Substitutions in a minibinder against dTDP-glucose 4,6-dehydratase

Target, dTDP-glucose 4,6-dehydratase: MKTNKSTILITGGAGFIGANFIPYFMKKHPDYTIINLDKLTYAGNLLHLTEVSDSPNYHFIHGDITDEQLVTTIFNRYDIGGVIHFAAESHVDRSIEDANHFIQTNVLGTMVLLQIAKNDWQRKRQLQHRRFHHISTDEVYGSLGEKGKFTETTPYNPRNPYSASKAGANMLVKSFGYTYGMDVVVTSSSNNYGPKQHDEKLIPTIIRKALKGEAIPIYGDGSNIRDWLYVSDHCGALDLVFHHGKSLEKYNIGGSNEQTNIAIAKKVCHILDELTPESKRENGLSSHGELITYTKDRPGHDQRYAVDDQKIRTELGWKPVEDFHTGLQKTIKWYIRQWAKSKVH

Starting minibinder: MELLYRVSEDESLSVPFVLYPNSKEALEKAKKYKYAVVKEVPGGFLINFQKKEGDEIKPLTFLEDEGVILFVEAKSPEEAVEKIKEKLEEVEK

This is the structural model for those sequences.
């Protein structure tokens, strides 16, 4: 297939991963038209998309995926040749406070998109030729002990309302594939890091606190483990799965990069010591690492996540290429530049 | 060249928002209207252009390809409106 004027609906494209993916995807596929649908809540930020915002093949629509009339109108106005569905409410602590909103967005919103895409593609006799690519998380699998990794056959065991809503959405997507013959794929990634991540997340918080000379709080002893995947490696995996993944299949995407929270804090501070030595002097520090402060542990957080990425490596030839040190340097430099612009006023 | 606006803390529009990119085409469409609702979003402001029908100011709709909403990076609604006025004047050339 070729289709030189394919139009791809991307939902949640102003969020962290989506805003890295859209510029990557448009550069690699300059003949695509991108429709970016985003509600611009919590993590959505149009400033992260300025490099593509004036392109004639990029269109942004402010709206909610749960709005059936809006989504229907998008499919009627544009000949949508594929869907890449990032849109979700994703803040775990907020899902504990407002689980109903997370179900509405993550489950009902996914069903709205699936139903409208199915109906449109069925009417056009394209149901088996146009892909619905659902973006998910390794948090659907639960928590690991000291050993093992999540595989694509690991049973779902979500342990909070956010993870439960994502697992439910995964099951809805697969059900449309089995029930109607719709071309669907699901990707489940480990923790992402890189430019454009929300300022309240771990790595941006460490950078911000360090530059301000404020205490960097680490919960408990900082021993919780996540597999950290650089966002551009994730974008490459998503492109491969969207174009070359097998229908009805799940693909785990990992960084092969398990790190404790304390190791991350130390590495970020070390890099800041090299990149901004004047910040140390202005705050009276020998090292930004002096700011690391242990606080009471947070109940209910999973101890360890790690994903087995062998399926995507062997079937699609993907592997992560960004070294953690260089990925952190790129991330830190991006935040320094962003916050320098803000301080100009 | 004059843009009359109000700041909205809630969505009082009766139809889904539809954004065009900040392009010459979108700006040329927007310059037909004198009224807007300005709403703060992360990173800036949405300027949702409105039309006057009789004595009422009403939202534009996507259904008739009327909907025009522009995003402007700014620190205040006043700054956002000034920036968009400048861009609209540039399109007239």
């Amino acid at each position: 297939m070729k289709t030189n004027k394919s139009t791809i609906l991307i939902t949640g494209g102003a969020g962290f991963i989506g805003a890295n993916f859209i510029p990557y995807f448009m550069k690699k596929h300059p003949d695509y038209t991108i429709i970016n649908l985003d509600k611009l809540t919590y993590a959505g930020n149009l400033l992260h998309l300025t490099e593509v915002s004036d392109s004639p093949n990029y269109h942004f629509i402010h709206g909610d995926i749960t709005d059936e009339q809006l989504v229907t109108t998008i499919f009627n106005r544009y000949d949508i040749g594929g869907v890449i569905h990032f849109a979700a409410e994703s803040h775990v602590d907020r899902s504990i406070e407002d689980a109903n909103h997370f179900i509405q967005t993550n489950v009902l919103g996914t069903m709205v998109l699936l139903q409208i895409a199915k109906n449109d593609w069925q009417r056009k006799r394209q149901l088996q030729h146009r892909r619905f690519h659902h973006i998910s998380t390794d948090e659907v699998y639960g928590s690991l002990g000291e050993k093992g990794k999540f595989t694509e056959t690991t049973p779902y065991n979500p342990r909070n309302p956010y993870s439960a809503s994502k697992a439910g959405a995964n099951m809805l997507v697969k059900s449309f594939g089995y029930t109607y013959g719709m071309d669907v794929v699901v990707t489940s990634s480990s923790n992402n890091y890189g430019p454009k991540q929300h300022d309240e997340k771990l790595i941006p918080t460490i950078i911000r606190k360090a530059l301000k000379g404020e205490a960097i709080p680490i919960y408990g002893d900082g021993s919780n483990i996540r597999d950290w995947l650089y966002v551009s490696d994730h974008c490459g995996a998503l492109d491969l799965v969207f174009h070359h993944g097998k229908s009805l299949e799940k693909y785990n995407i990992g960084g092969s990069n398990e790190q404790t929270n304390i190791a991350i804090a130390k590495k970020v501070c070390h890099i800041l010591d090299e990149l901004t030595p004047e910040s140390k002097r202005e705050n009276g520090l020998s090292s930004h690492g002096e700011l690391i402060t242990y606080t009471k542990d947070r109940p209910g957080h999973d101890q360890r996540y790690a994903v087995d990425d062998q399926k995507i490596r062997t079937e699609l030839g993907w592997k992560p290429v960004e070294d953690f040190h260089t990925g952190l340097q790129k991330t830190i430099k991006w935040y320094i530049r962003q916050w320098a612009k803000s301080k100009v006023h | 060249m004059e843009l009359l606006y109000r700041v909205s803390e809630d969505e009082s529009l009766s139809v889904p928002f539809v954004l065009y990119p900040n392009s010459k085409e979108a700006l040329e469409k927007a310059k037909k209207y004198k009224y807007a609702v300005v709403k703060e979003v992360p990173g800036g402001f949405l300027i949702n252009f409105q039309k006057k029908e009789g004595d009422e100011i009403k939202p534009l709709t996507f259904l008739e390809d009327e909907g025009v909403i522009l995003f402007v990076e700014a620190k205040s609604p006043e700054e956002a409106v000034e920036k968009i006025k400048e861009k609209l004047e540039e399109v007239e050339k």

All structures and effects described here were computed, not measured, by predicting each complex and assessing its interface.

1. The first mutant, L19K with P42G, left predicted affinity about unchanged. Binder Leu19 had rested against target Phe60 and shared a backbone hydrogen bond with it, whereas Lys19 only grazed target His59. Binder Gly42 gave up the proline's contact with target Leu40 and brushed Gly44, Asn45 and Leu46. A new contact between binder Phe17 and target Ile61 may have offset these losses. The starting design remained the parent sequence, the best so far and the basis for the next mutant.

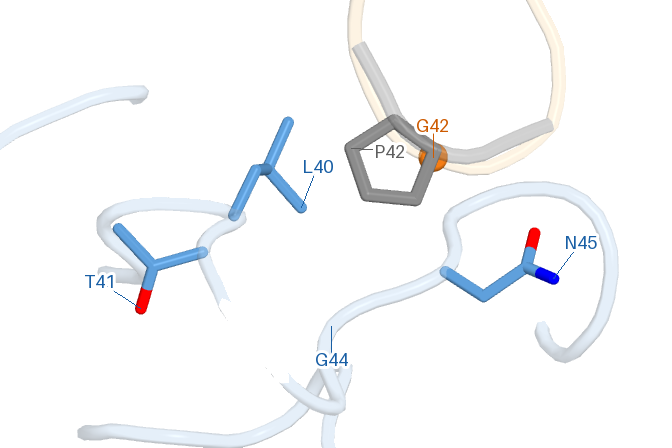
P42G beside target Leu40, Thr41, Gly44 and Asn45, with the old side chain gray, the new one orange and target residues blue. The close-ups each come from a single predicted structure, whose polar contacts are dashed; the text goes by what most predictions agree on, which may be fewer bonds.

2. D65H with K75H was predicted to diminish binding greatly. In the parent sequence, these binder loop residues had only marginal contacts, Asp65 with target Arg77 and Lys75 with target His345. The mutant could not be placed reliably on the target, and such light contacts did not explain so large a loss. Neither substitution was kept.

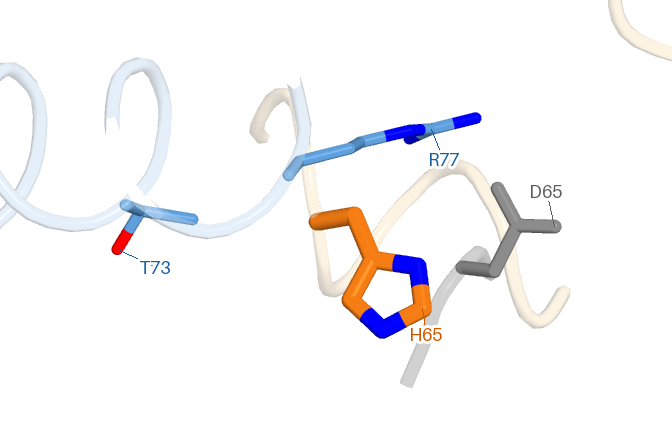
D65H overlaid on the parent pose, near target Thr73 and Arg77.

3. With D65P and E73R, predicted affinity stayed about level, and the parent sequence was retained. Binder Pro65 skimmed target Arg77 as the aspartate had. Binder Arg73 preserved the glutamate's packing against target Leu47, probably through the aliphatic part of its side chain, but brought a positive charge close to target Lys341. Binder Leu46 also lost contact with target Leu40 and His62. The contacts did not show why these drawbacks cost so little.

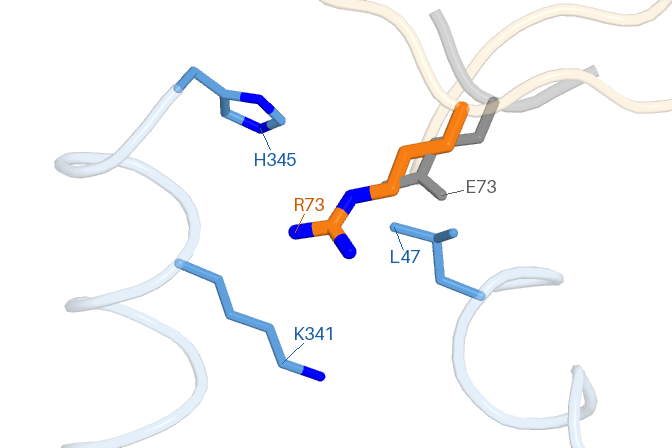
E73R with target Leu47, Lys341 and His345.

4. Pairing L46K with E73R was predicted to destabilize the complex severely, and the pair was dropped. No dependable binding mode emerged. Binder Leu46, on the fourth strand, had lain against target Leu40 and His62. Because Arg73 had been tolerated in mutant 3, the likelier cause was a charged lysine in this largely nonpolar contact, although L46K was not tested alone.

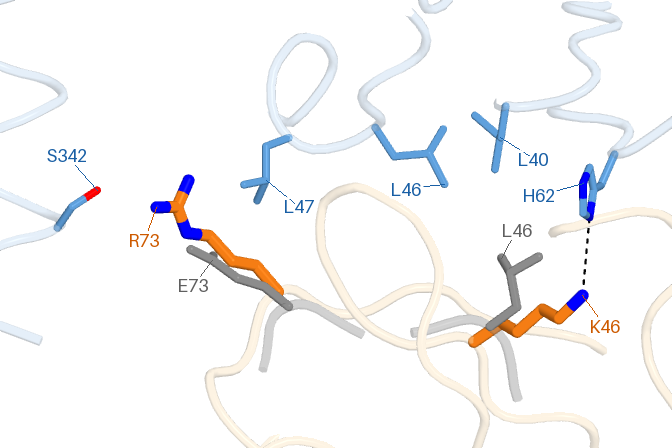
E73R and L46K with target Leu40, Leu46, Leu47 and His62.

5. Predicted affinity decreased sharply with L19Y and Y20D, so the parent sequence stood. Binder Leu19 had contacted target Phe60, while binder Tyr20 had no consistent partner, and the mutant had no well-defined position on the target. An aspartate near target Asp54 might have been repelled, but its effect could not be separated from that of the bulkier residue at binder position 19.

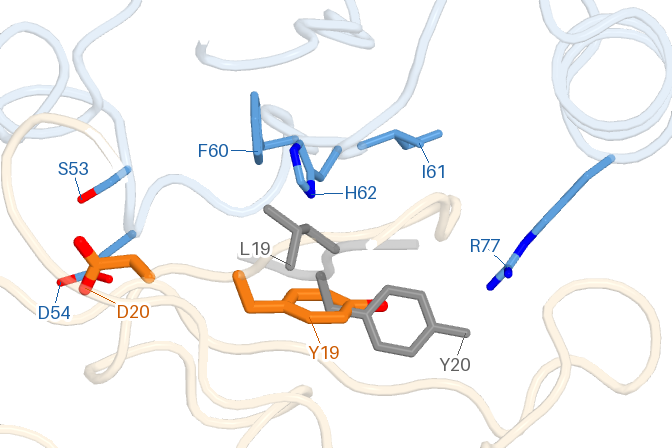
Y20D and L19Y overlaid on the parent pose, with target Ser53, Asp54, Phe60 and Ile61.

6. L19F with F62Y was predicted to boost binding, and this mutant became the parent sequence. Binder Phe19 made no persistent contact, giving up the leucine's interactions with target Phe60. Binder Tyr62 still lay against target Thr73 but no longer against Arg77, and binder Leu46 lost target Leu40. Meanwhile, binder Phe17 settled against target Ile61 and Tyr78, a hydrophobic surface well suited to an aromatic ring. The benefit may therefore have been indirect, through a repositioned second strand, and neither substitution could be credited alone.

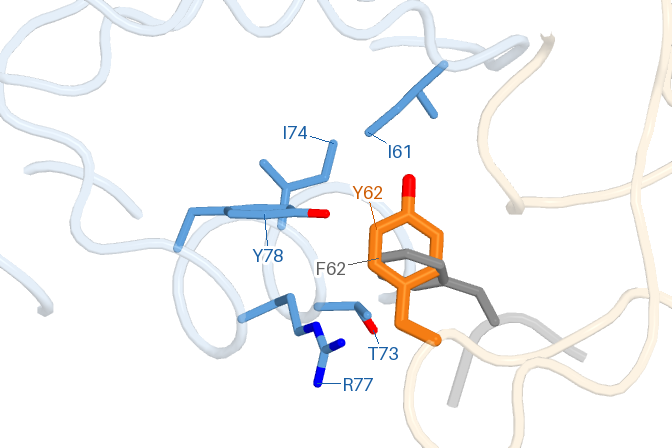
F62Y among target Ile61, Thr73, Ile74, Arg77 and Tyr78.

7. Combining P16G with the reversion Y62F greatly decreased predicted affinity, and neither was carried forward. Binder Pro16 had lightly touched target Phe60, and binder Tyr62 had leaned on target Thr73. The mutant gave no trustworthy bound arrangement. Losing the tyrosine hydroxyl may have mattered, but the starting design had docked with phenylalanine there, so any such need would depend on the surrounding sequence.

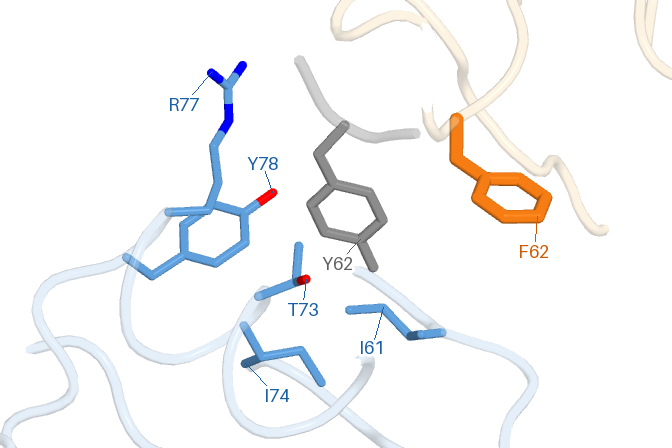
Y62F overlaid on the parent pose, near target Thr73, Arg77 and Tyr78.

8. G43L with Y62F was predicted to diminish binding steeply and was set aside. The binder's placement was again uncertain. Its loop residue Gly43 had sat just within reach of target Asn45 and Leu47, where a leucine could have crowded the interface or strained the turn. Y62F was common to this mutant and the previous one, which suggested, without proving it, that this parent sequence depended on Tyr62.

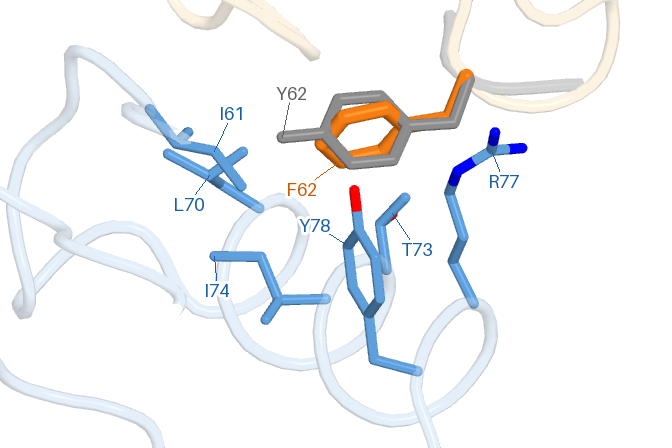
Y62F with target Ile61, Leu70, Thr73, Ile74, Arg77 and Tyr78.

9. Y20L and F71L together were predicted to destabilize the complex markedly and were not kept. In the current parent sequence, binder Tyr20 hydrogen-bonded to the backbone of target Leu46 and lay against that residue and Ser53, while binder Phe71 covered target Leu46 and Leu47. No reliable complex was obtained for the mutant. Leucine could supply neither the hydrogen bond nor the breadth of a ring, so either substitution might have contributed.

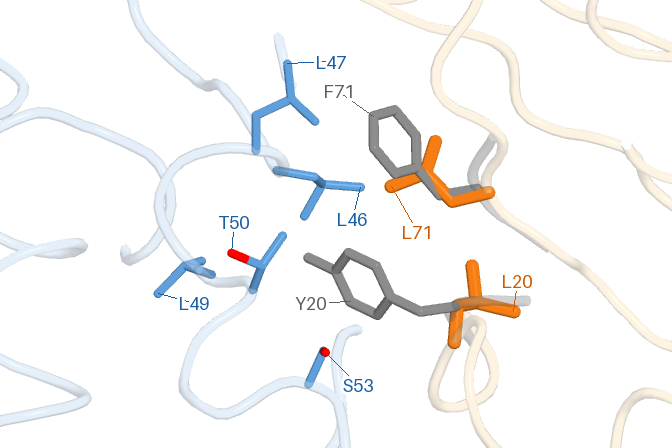
Y20L and F71L overlaid on the parent pose, with target Leu46, Leu47 and Ser53.

10. For Y20E with G43F, predicted affinity decreased greatly, leaving the parent sequence in place. The mutant found no clear docking position. Glutamate replaced the ring of binder Tyr20 with a negative charge near target Asp54, and phenylalanine added bulk where binder Gly43 had approached target Asn45 and Leu47. Both possible causes echoed earlier losses, the acid in mutant 5 and the enlarged loop residue in mutant 8.

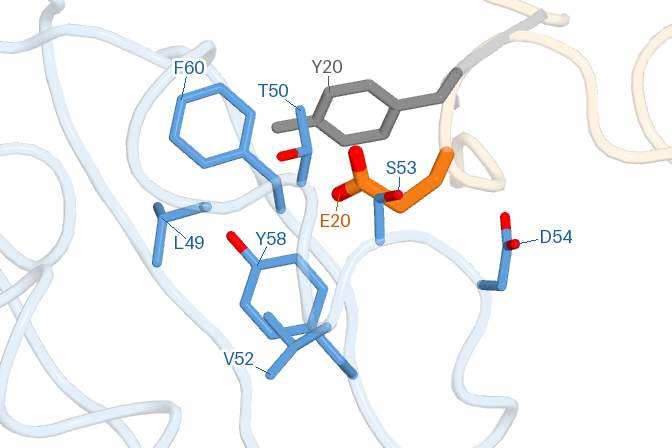
Y20E overlaid on the parent pose, near target Thr50, Ser53, Asp54 and Phe60.

11. P16G with Y20N was predicted to boost binding greatly, and the mutant became the new parent sequence. Where binder Pro16 had merely grazed target Phe60, Gly16 formed a backbone hydrogen bond with target His62. Proline lacks an amide hydrogen, so replacing it plausibly extended the pairing between binder and target strands. Binder Ser14 also gained hydrogen bonds to target His62, and binder Leu46 regained target Leu40. Binder Asn20 traded the tyrosine's contacts for a hydrogen bond to target Asp54, which binder Asn22 relinquished. P16G had also been part of the unfavorable mutant 7, so its value apparently depended on the accompanying residues.

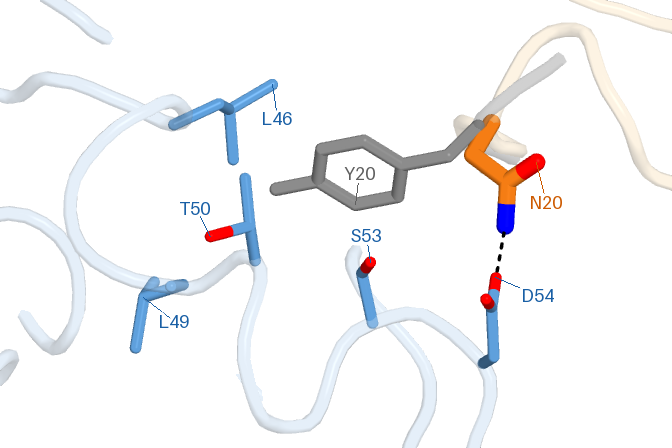
Y20N with target Leu46, Leu49, Thr50, Ser53 and Asp54.

12. S14A with F17M made no appreciable difference to predicted binding, and the parent sequence was kept. Binder Ala14 retained the backbone hydrogen bond to target His62 but lost the one made by the serine hydroxyl. Binder Met17 still met target His59, though not Ile61 or Tyr78, and binder Asn20 gained a hydrogen bond to the backbone of target Ser53. Either the hydroxyl and ring were dispensable, or the new bond compensated for them.

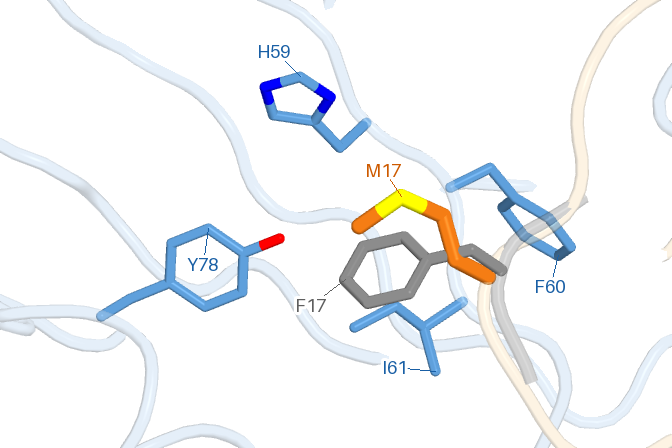
F17M beside target His59, Phe60, Ile61 and Tyr78.

13. A large decrease in predicted affinity followed V18R with L63I, and both were discarded. Binder Val18 had nestled against target Phe60 and paired with its backbone, whereas Arg18 only brushed target His59. Binder Ser14 lost its hydrogen bonds to target His62, and binder Phe17 lost target His59. Binder Ile63 met target Gln69 and Thr73 in place of Arg77, and binder Asn20 gained contacts with target Ser53. The losses along the strand suggested that a long, charged residue at position 18 disrupted the pairing, though L63I may have contributed.

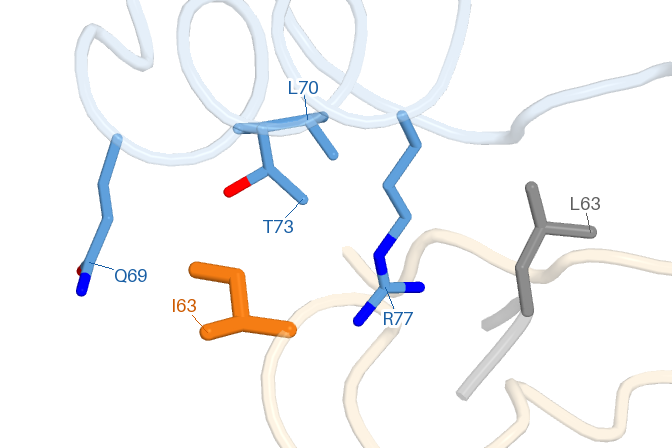
L63I with the parent binder overlaid on the new pose, near target Gln69, Leu70, Thr73 and Arg77.

14. V18L with L60E was predicted to diminish binding and was not adopted. Binder Leu18 preserved the valine's interactions with target Phe60 and also reached target Leu46. Binder Glu60 hydrogen-bonded to target Gln69, where the leucine had lacked a regular partner. However, binder Glu11 lost its salt bridge to target Lys39, and binder Ser14 lost its side-chain bond to target His62. The new contacts apparently did not repay these polar losses.

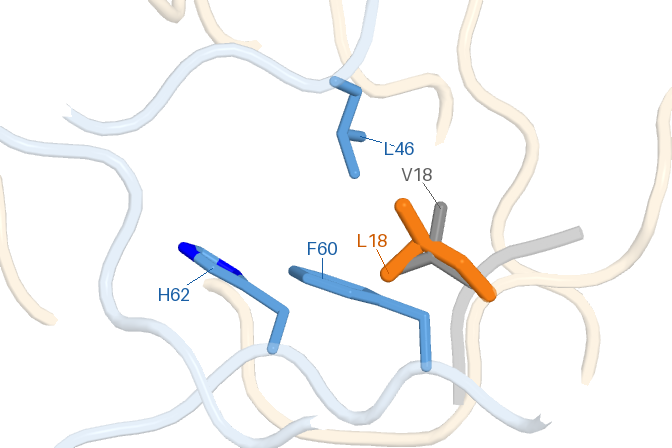
V18L with target Leu46, Phe60 and His62.

15. V18R combined with F71V was predicted to destabilize the complex severely, so the parent sequence stayed. The mutant could not be positioned with any certainty. Arginine again replaced the binder valine that faced target Phe60, while the smaller Val71 would probably have covered less of target Leu46 and Leu47 than phenylalanine had. Neighboring hydrophobic contacts may thus have been weakened together.

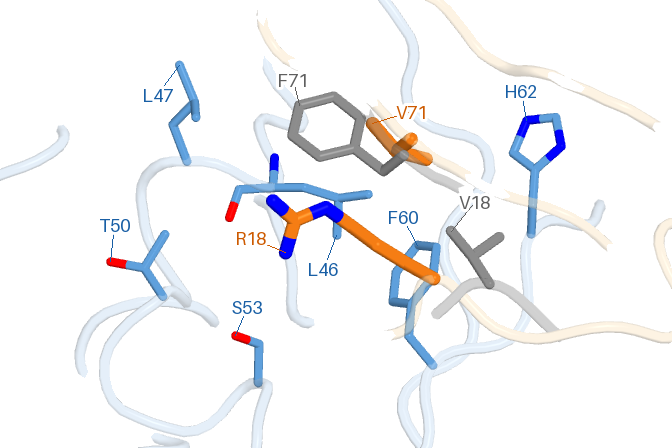
V18R and F71V overlaid on the parent pose, with target Leu46, Leu47, Phe60 and His62.

16. Predicted affinity decreased sharply with E11D and V18A, and neither was retained. Binder Glu11 had lain along target Lys39 and formed a salt bridge with it, but the shorter Asp11 scarcely reached it. Binder Ala18 kept both backbone pairing and packing with target Phe60. Binder Phe17 lost target His59, while binder Asn20 gained contacts with target Ser53. As in mutant 14, the missing salt bridge was a plausible cause, although alanine's smaller surface could also have mattered.

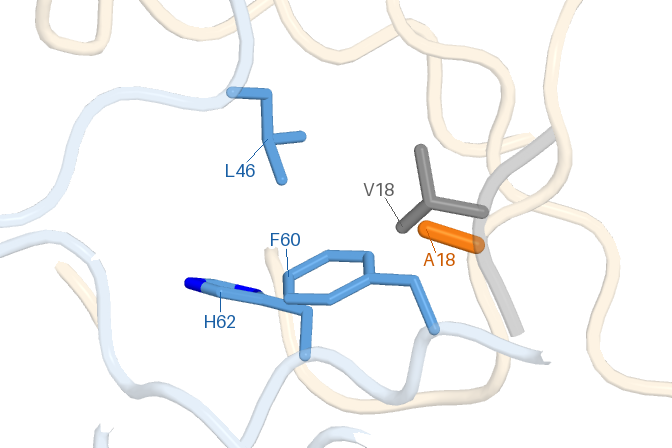
V18A with target Leu46, Phe60 and His62.

The best design overall was mutant 11, which differed from the start by P16G, L19F, Y20N and F62Y. Its predicted binding was far stronger than that of the starting design, and its modelled interface was well defined.

Final sequence: MELLYRVSEDESLSVGFVFNPNSKEALEKAKKYKYAVVKEVPGGFLINFQKKEGDEIKPLTYLEDEGVILFVEAKSPEEAVEKIKEKLEEVEK

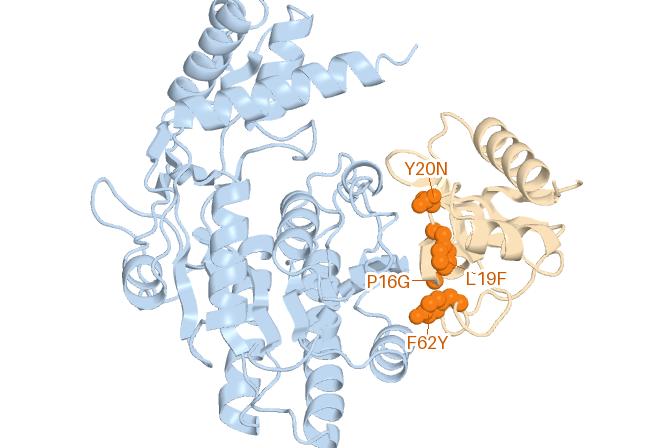
The whole final complex, with the target pale blue, the binder pale orange and side chains that differ from the start as orange spheres.

The predictions favored a binder that paired its second strand with the target strand from His59 to His62. Binder Gly16 and Val18 supplied backbone hydrogen bonds to target His62 and Phe60, with a compact hydrophobic side chain at position 18. Binder Ser14 and Phe17 added to this contact, although alanine and methionine were tolerated there together. Nonpolar binder residues covered the surrounding surface: Val41, Pro42 and Leu46 met target Leu40, Phe71 met target Leu46 and Leu47, and Val15 and Leu63 met target Leu70 and Arg77, respectively. At the edges, the favored design had an acid at position 11 long enough to reach target Lys39 and a neutral hydrogen-bonding residue at position 20 for target Asp54. It also retained binder Phe19 and Tyr62, whose joint benefit seemed indirect.

The predictions disfavored mutants with a positive charge at binder position 18 or 46, an acid at 20, bulk at 43, a smaller side chain at 11 or 71, a return to phenylalanine at 62, or histidines at 65 and 75. Each of these came from a double substitution, so the individual assignments remained inferences.